Substitutions in a minibinder against a MoaD/ThiS family protein

The target was a MoaD/ThiS family protein from Solidesulfovibrio.

Target sequence: MSRAVSVRLLAGLARQAASAPPDGRLDLADGETVASLAARCGVDPAAVGTVLVNGRAAGPEVRLAPGDDVVFVPPITGG

Starting binder sequence: SSLRIIRYLFVKLQDPKKKLPVIVVFEREVRTGNINVMISDPEYDKVEEEAKKLFEDYINTGGSLKEIKEKLKKLFNLPVVGAEEVEEEVEENQ

Every structure and effect on binding here was a computed prediction, and none was measured.

Trial 1. We begin with binder substitutions Ser40→Met and Lys69→Ser. Ser40, in a loop, made a backbone hydrogen bond with target Ala57, while Lys69, on helix 2, bonded to the backbone of target Gly79. The target was predicted to find this variant a far looser partner. No reliable complex emerged to show which change was responsible, and the starting sequence remained the working design.

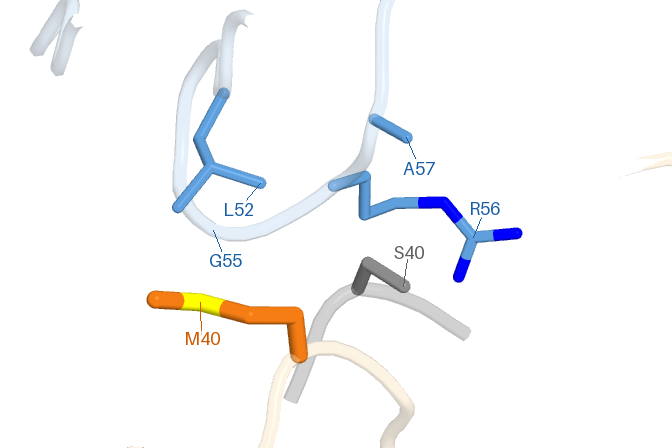
Ser40→Met beside target Arg56 and Ala57, with the old side chain gray, the new one orange and target residues blue. Only one of the repeated predictions is pictured each time, with dashes for its possible hydrogen bonds; the discussion ignores those that don't recur across predictions.

Trial 2. Next came Leu20→Tyr, Ile23→Tyr and Val25→Trp. Loop residue Leu20 grazed target Ala57; on strand 2, Ile23 rested against target Thr50 and Ile76, and Val25 against target Val73. The variant was predicted to lose much of its affinity. It could not be placed with confidence, perhaps because the aromatic rings crowded the interface.

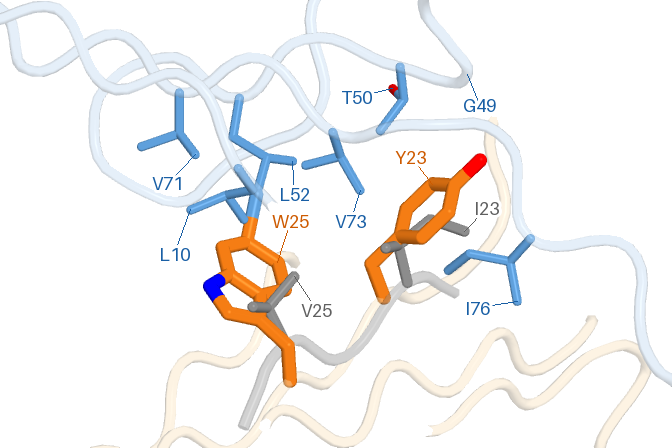
Val25→Trp and Ile23→Tyr near target Thr50, Val73 and Ile76.

Trial 3. Val25→Phe changed the same valine, while Asp45→Trp replaced a loop residue salt-bridged to target Arg56. As a result, computed affinity fell sharply. No dependable binding arrangement appeared, and excess bulk at either site was a plausible cause.

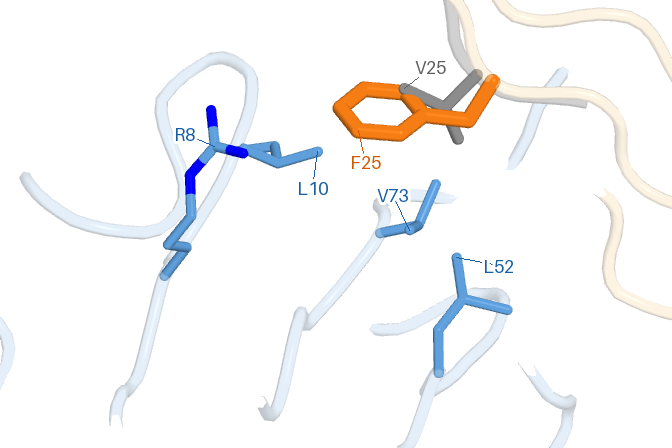
Val25→Phe near target Leu10, Leu52 and Val73.

Trial 4. Val11→Met, Lys12→Leu and Ile23→Lys all altered neighbors of target Ile76. On strand 1, Val11 brushed it and Lys12 lay against it, bonding to its backbone; Ile23 touched it from strand 2. Predicted affinity was severely compromised. The binding geometry was uncertain, but putting a charge against that hydrophobic side chain may have been costly.

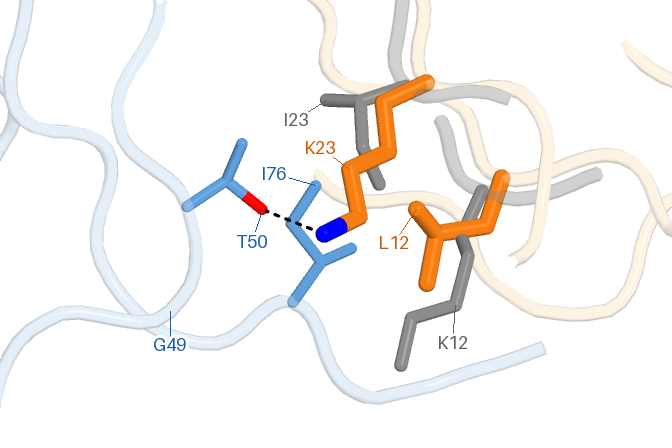
Ile23→Lys and Lys12→Leu near target Thr50 and Ile76.

Trial 5. Now consider Phe10→Met on strand 1 with Val86→Tyr on strand 4. Phe10 touched target Leu10, Ala11, Val73, Pro74 and Ile76, and Val86 touched target Ala11. The target was expected to find this a tighter partner, and it became the working design. Met10 kept target Leu10, Pro74 and Ile76, while Tyr86 covered target Leu10 and Ala11 and hydrogen-bonded to the Ala11 backbone. Binder Val25 shifted from target Val73 to Leu10, and binder Glu88 lost its bonds to the target backbone. Tyrosine's combination of ring and hydroxyl may have suited this loop, though neither substitution was tested alone.

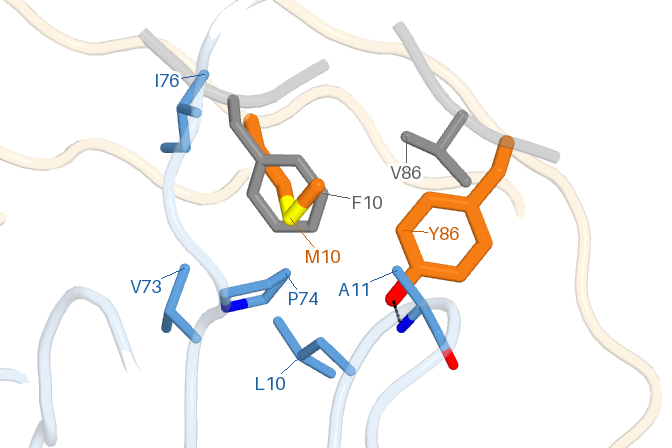
Phe10→Met and Val86→Tyr near target Leu10, Ala11, Pro74 and Ile76.

Trial 6. Tyr86→Ile replaced that tyrosine, and Asn93→Asp changed a loop residue that skimmed target Asp23. The variant was predicted to lose affinity. Ile86 reached only target Ala11, without the hydrogen bond, and Asp93 had no lasting contact. Binder Val25 left target Leu10, although binder Glu88 picked up target Leu10 and Ala11. The shorter, nonpolar isoleucine probably could not do the tyrosine's job.

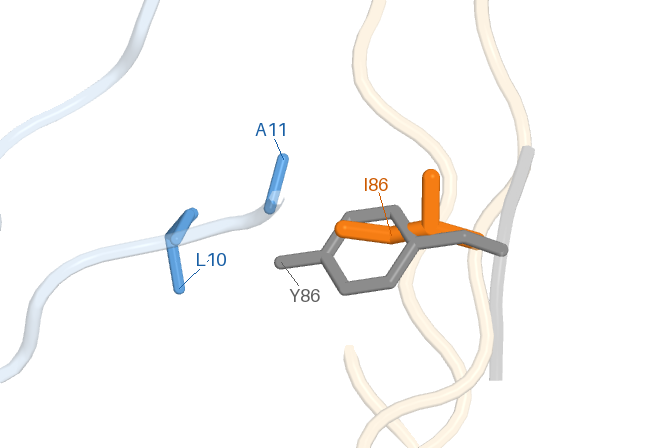
Tyr86→Ile beside target Leu10 and Ala11.

Trial 7. Tyr8→Arg came with Asp41→Leu and Pro42→Glu. Tyr8, on strand 1, touched target Leu10; in the binder's loop, Asp41 had no steady partner and Pro42 leaned on target Arg56. Modelled affinity was gained, and all three were carried forward. Binder Arg8 still touched target Leu10, while Glu42 lay against target Arg56 and Leu41 grazed it. The contacts did not explain the gain, especially as the new arginine sat near the like charge of the target's own Arg8.

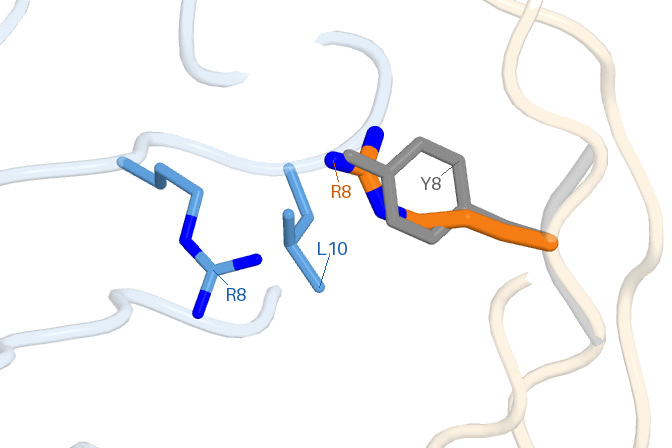
Binder Tyr8→Arg beside target Arg8 and Leu10.

Trial 8. Ser40→Asn and Glu42→Asp changed the residues facing target Ala57 and Arg56, respectively. Predicted affinity was compromised. Asp42 formed a salt bridge with target Arg56, but Asn40 made only glancing contacts and lost the backbone bond to target Ala57. The new charge pair apparently did not compensate.

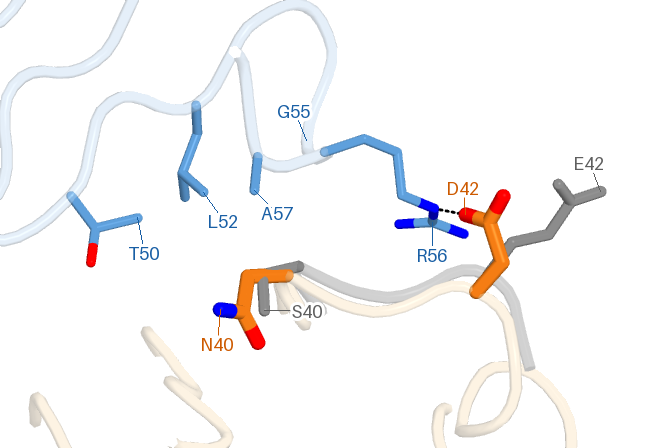
Ser40→Asn and Glu42→Asp near target Arg56 and Ala57.

Trial 9. Val25→Ala and Tyr86→Glu replaced two side chains resting on target Leu10, the tyrosine also bonding to target Ala11. The prediction was a far looser partner for the target. No trustworthy complex was found; stripping nonpolar cover from that leucine was a likely reason.

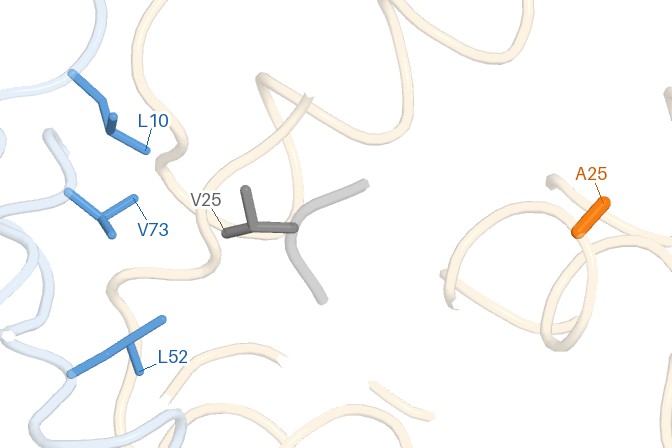
Val25→Ala, laid onto the earlier design's pose, near target Leu10, Leu52 and Val73.

Trial 10. Ser40→Asn returned, now with Glu84→Leu on strand 4. Ser40 bonded to target Ala57, and Glu84 lightly touched target Pro75, Ile76 and Thr77. This variant was expected to lose affinity. Yet Asn40 kept the backbone bond this time, and Leu84 brushed target Ala11 and Ile76, so the contacts left the loss unexplained.

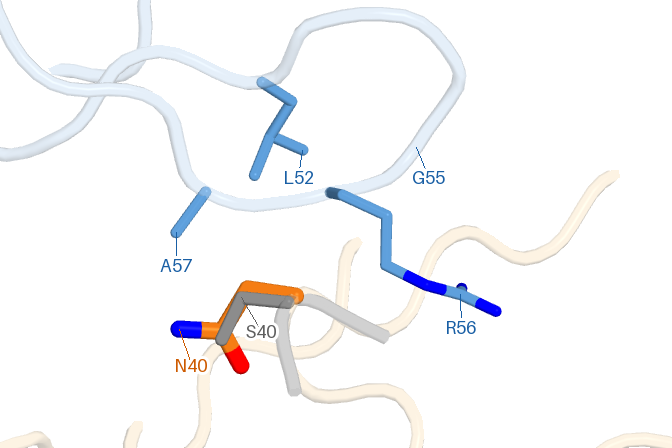
Ser40→Asn near target Leu52, Arg56 and Ala57.

Trial 11. Met10→Asp, Ile39→Glu and Leu41→Val followed. Met10 sat among target Leu10, Pro74 and Ile76; Ile39, on strand 3, bonded through its backbone to target Arg56, which Leu41 grazed. As a result, much of the computed affinity was lost. The binder found no convincing position, possibly because a carboxylate at position 10 would have to shed water among nonpolar neighbors.

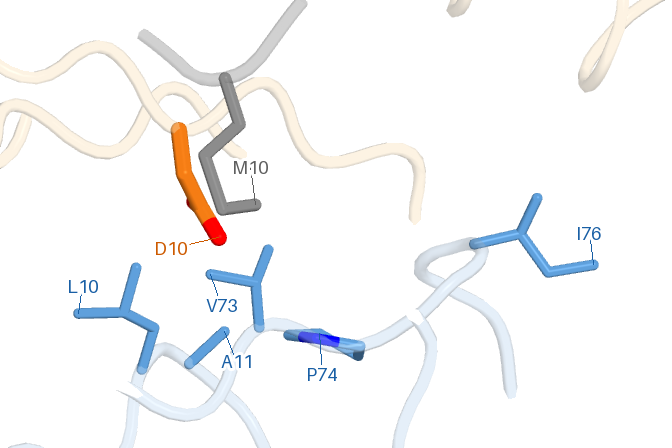
Met10→Asp near target Leu10, Pro74 and Ile76.

Trial 12. Glu42→Thr and Asp45→Ala removed two acids near target Arg56, the first lying against it and the second salt-bridged to it. Predicted affinity improved, and both substitutions entered the working design. Thr42 hydrogen-bonded to that arginine, while Ala45 scarcely reached it. The salt bridge was thus dispensable here, perhaps because a neutral hydrogen bond served in its place.

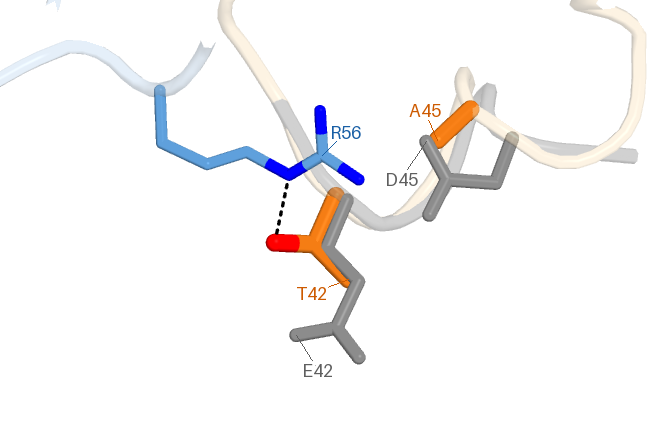
Glu42→Thr and Asp45→Ala beside target Arg56.

Trial 13. Met38→Phe, Ile39→Val and Ser40→Lys changed the end of strand 3 and the adjoining loop. Met38 covered target Leu52, Gly55 and Val71, and the other two made backbone bonds to target Arg56 and Ala57. The target was predicted to find this a much looser partner. Both bonds vanished: Phe38 moved to target Arg8, Val39 lost steady contact, and Lys40 met target Asn54 and Gly55. Binder Leu20 and Ile23 gained contacts while Tyr86 left target Leu10, suggesting that the interface had slipped.

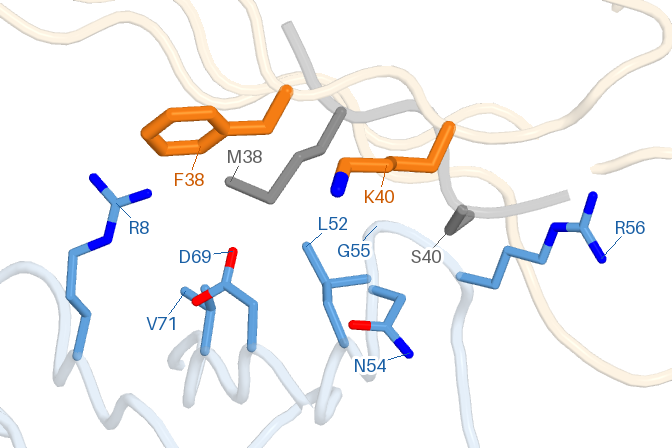
Met38→Phe and Ser40→Lys near target Arg8, Leu52, Asn54 and Gly55.

Trial 14. Ser40→Ala again changed the partner of target Ala57, and Ala83→Lys changed a strand 4 residue that skimmed target Ile76, Gly78 and Gly79. The variant was computed to lose a great deal of affinity. With no reliable placement, either the missing hydroxyl or a long lysine beside the target's tail could have been responsible.

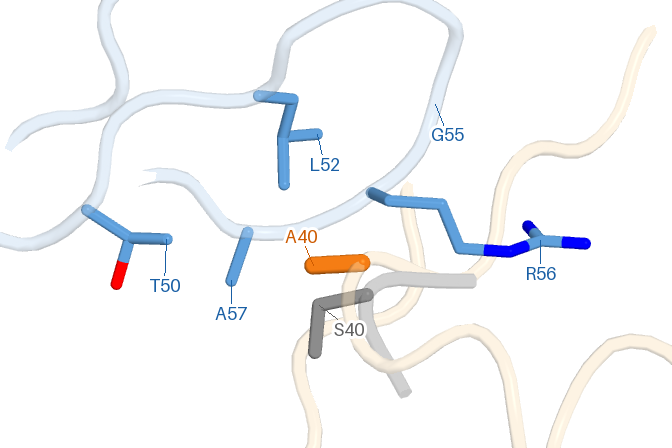
Ser40→Ala, laid onto the earlier design's pose, near target Arg56 and Ala57.

Trial 15. Val25→Ile was paired with Gly82→Ile. Val25 touched target Leu10, and Gly82, on strand 4, brushed target Ile76 and Gly78. As a result, modelled affinity dropped steeply. Ile25 turned to target Val73, and Ile82 pressed against target Ile76, Thr77 and Gly78. However, binder Met10 lost target Leu10 and Pro74, and binder Lys12 lost target Ile76. The added bulk may have pried strand 1 away.

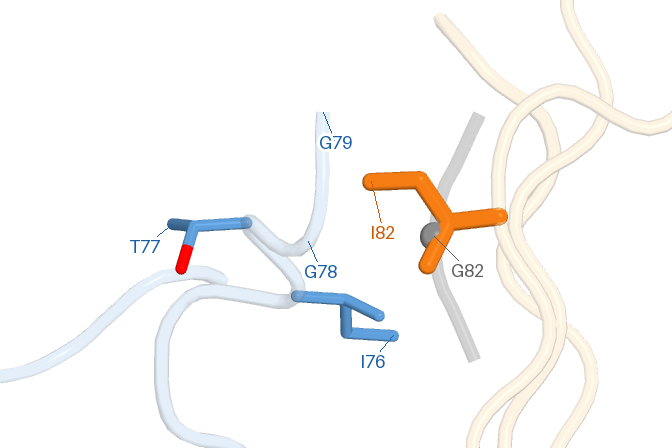
Gly82→Ile beside target Ile76, Thr77 and Gly78.

Trial 16. Arg8→Lys, Glu27→Ala and Glu84→Ser came together. Binder Arg8 touched target Leu10, Glu27 on strand 2 formed a salt bridge with target Arg8, and Glu84 grazed target Ile76. Predicted affinity was heavily compromised. The binder sat differently, with Lys8 and Ala27 against target Ile76 and Ser84 bonded to the backbone of target Gly55. The lost salt bridge may have helped set the earlier orientation.

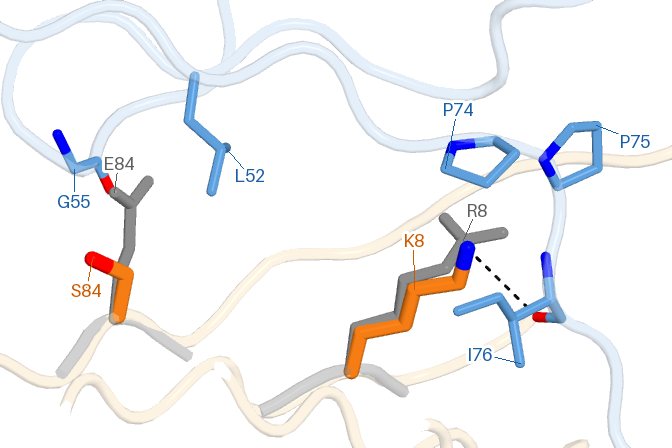
Arg8→Lys and Glu84→Ser near target Gly55 and Ile76, with the old binder laid onto the new pose.

The best design came from trial 12 and carried Tyr8→Arg, Phe10→Met, Asp41→Leu, Pro42→Thr, Asp45→Ala and Val86→Tyr. It was predicted to bind far better than the start, with a confidently modelled interface.

Final binder sequence: SSLRIIRRLMVKLQDPKKKLPVIVVFEREVRTGNINVMISLTEYAKVEEEAKKLFEDYINTGGSLKEIKEKLKKLFNLPVVGAEEYEEEVEENQ

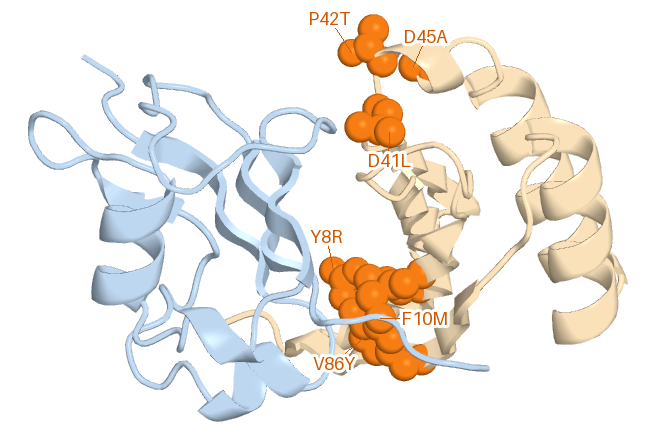
The final complex, with the target pale blue, the binder pale orange and side chains that differ from the start as orange spheres.

So what did this target want? The predictions favored nonpolar cover for target Leu10, Pro74 and Ile76, supplied by binder Met10, Ile23, Val25 and Tyr86 and flanked by the long side chains of Arg8 and Lys12. The tyrosine also bonded to the backbone of target Ala11. Over target Leu52 and Val71, they favored flexible Met38, followed by backbone bonds from Ile39 and Ser40 to target Arg56 and Ala57, with small, polar Thr42 beside that arginine. The best design also kept acidic Glu27 against target Arg8 and Lys69 bonded to target Gly79.

The predictions disfavored variants with a charge at binder positions 10, 23 or 86, a larger or smaller residue at 25, any tested replacement for Ser40, or added bulk at 38, 82 or 83. Because substitutions always came in groups, each of these single-position preferences remained an inference.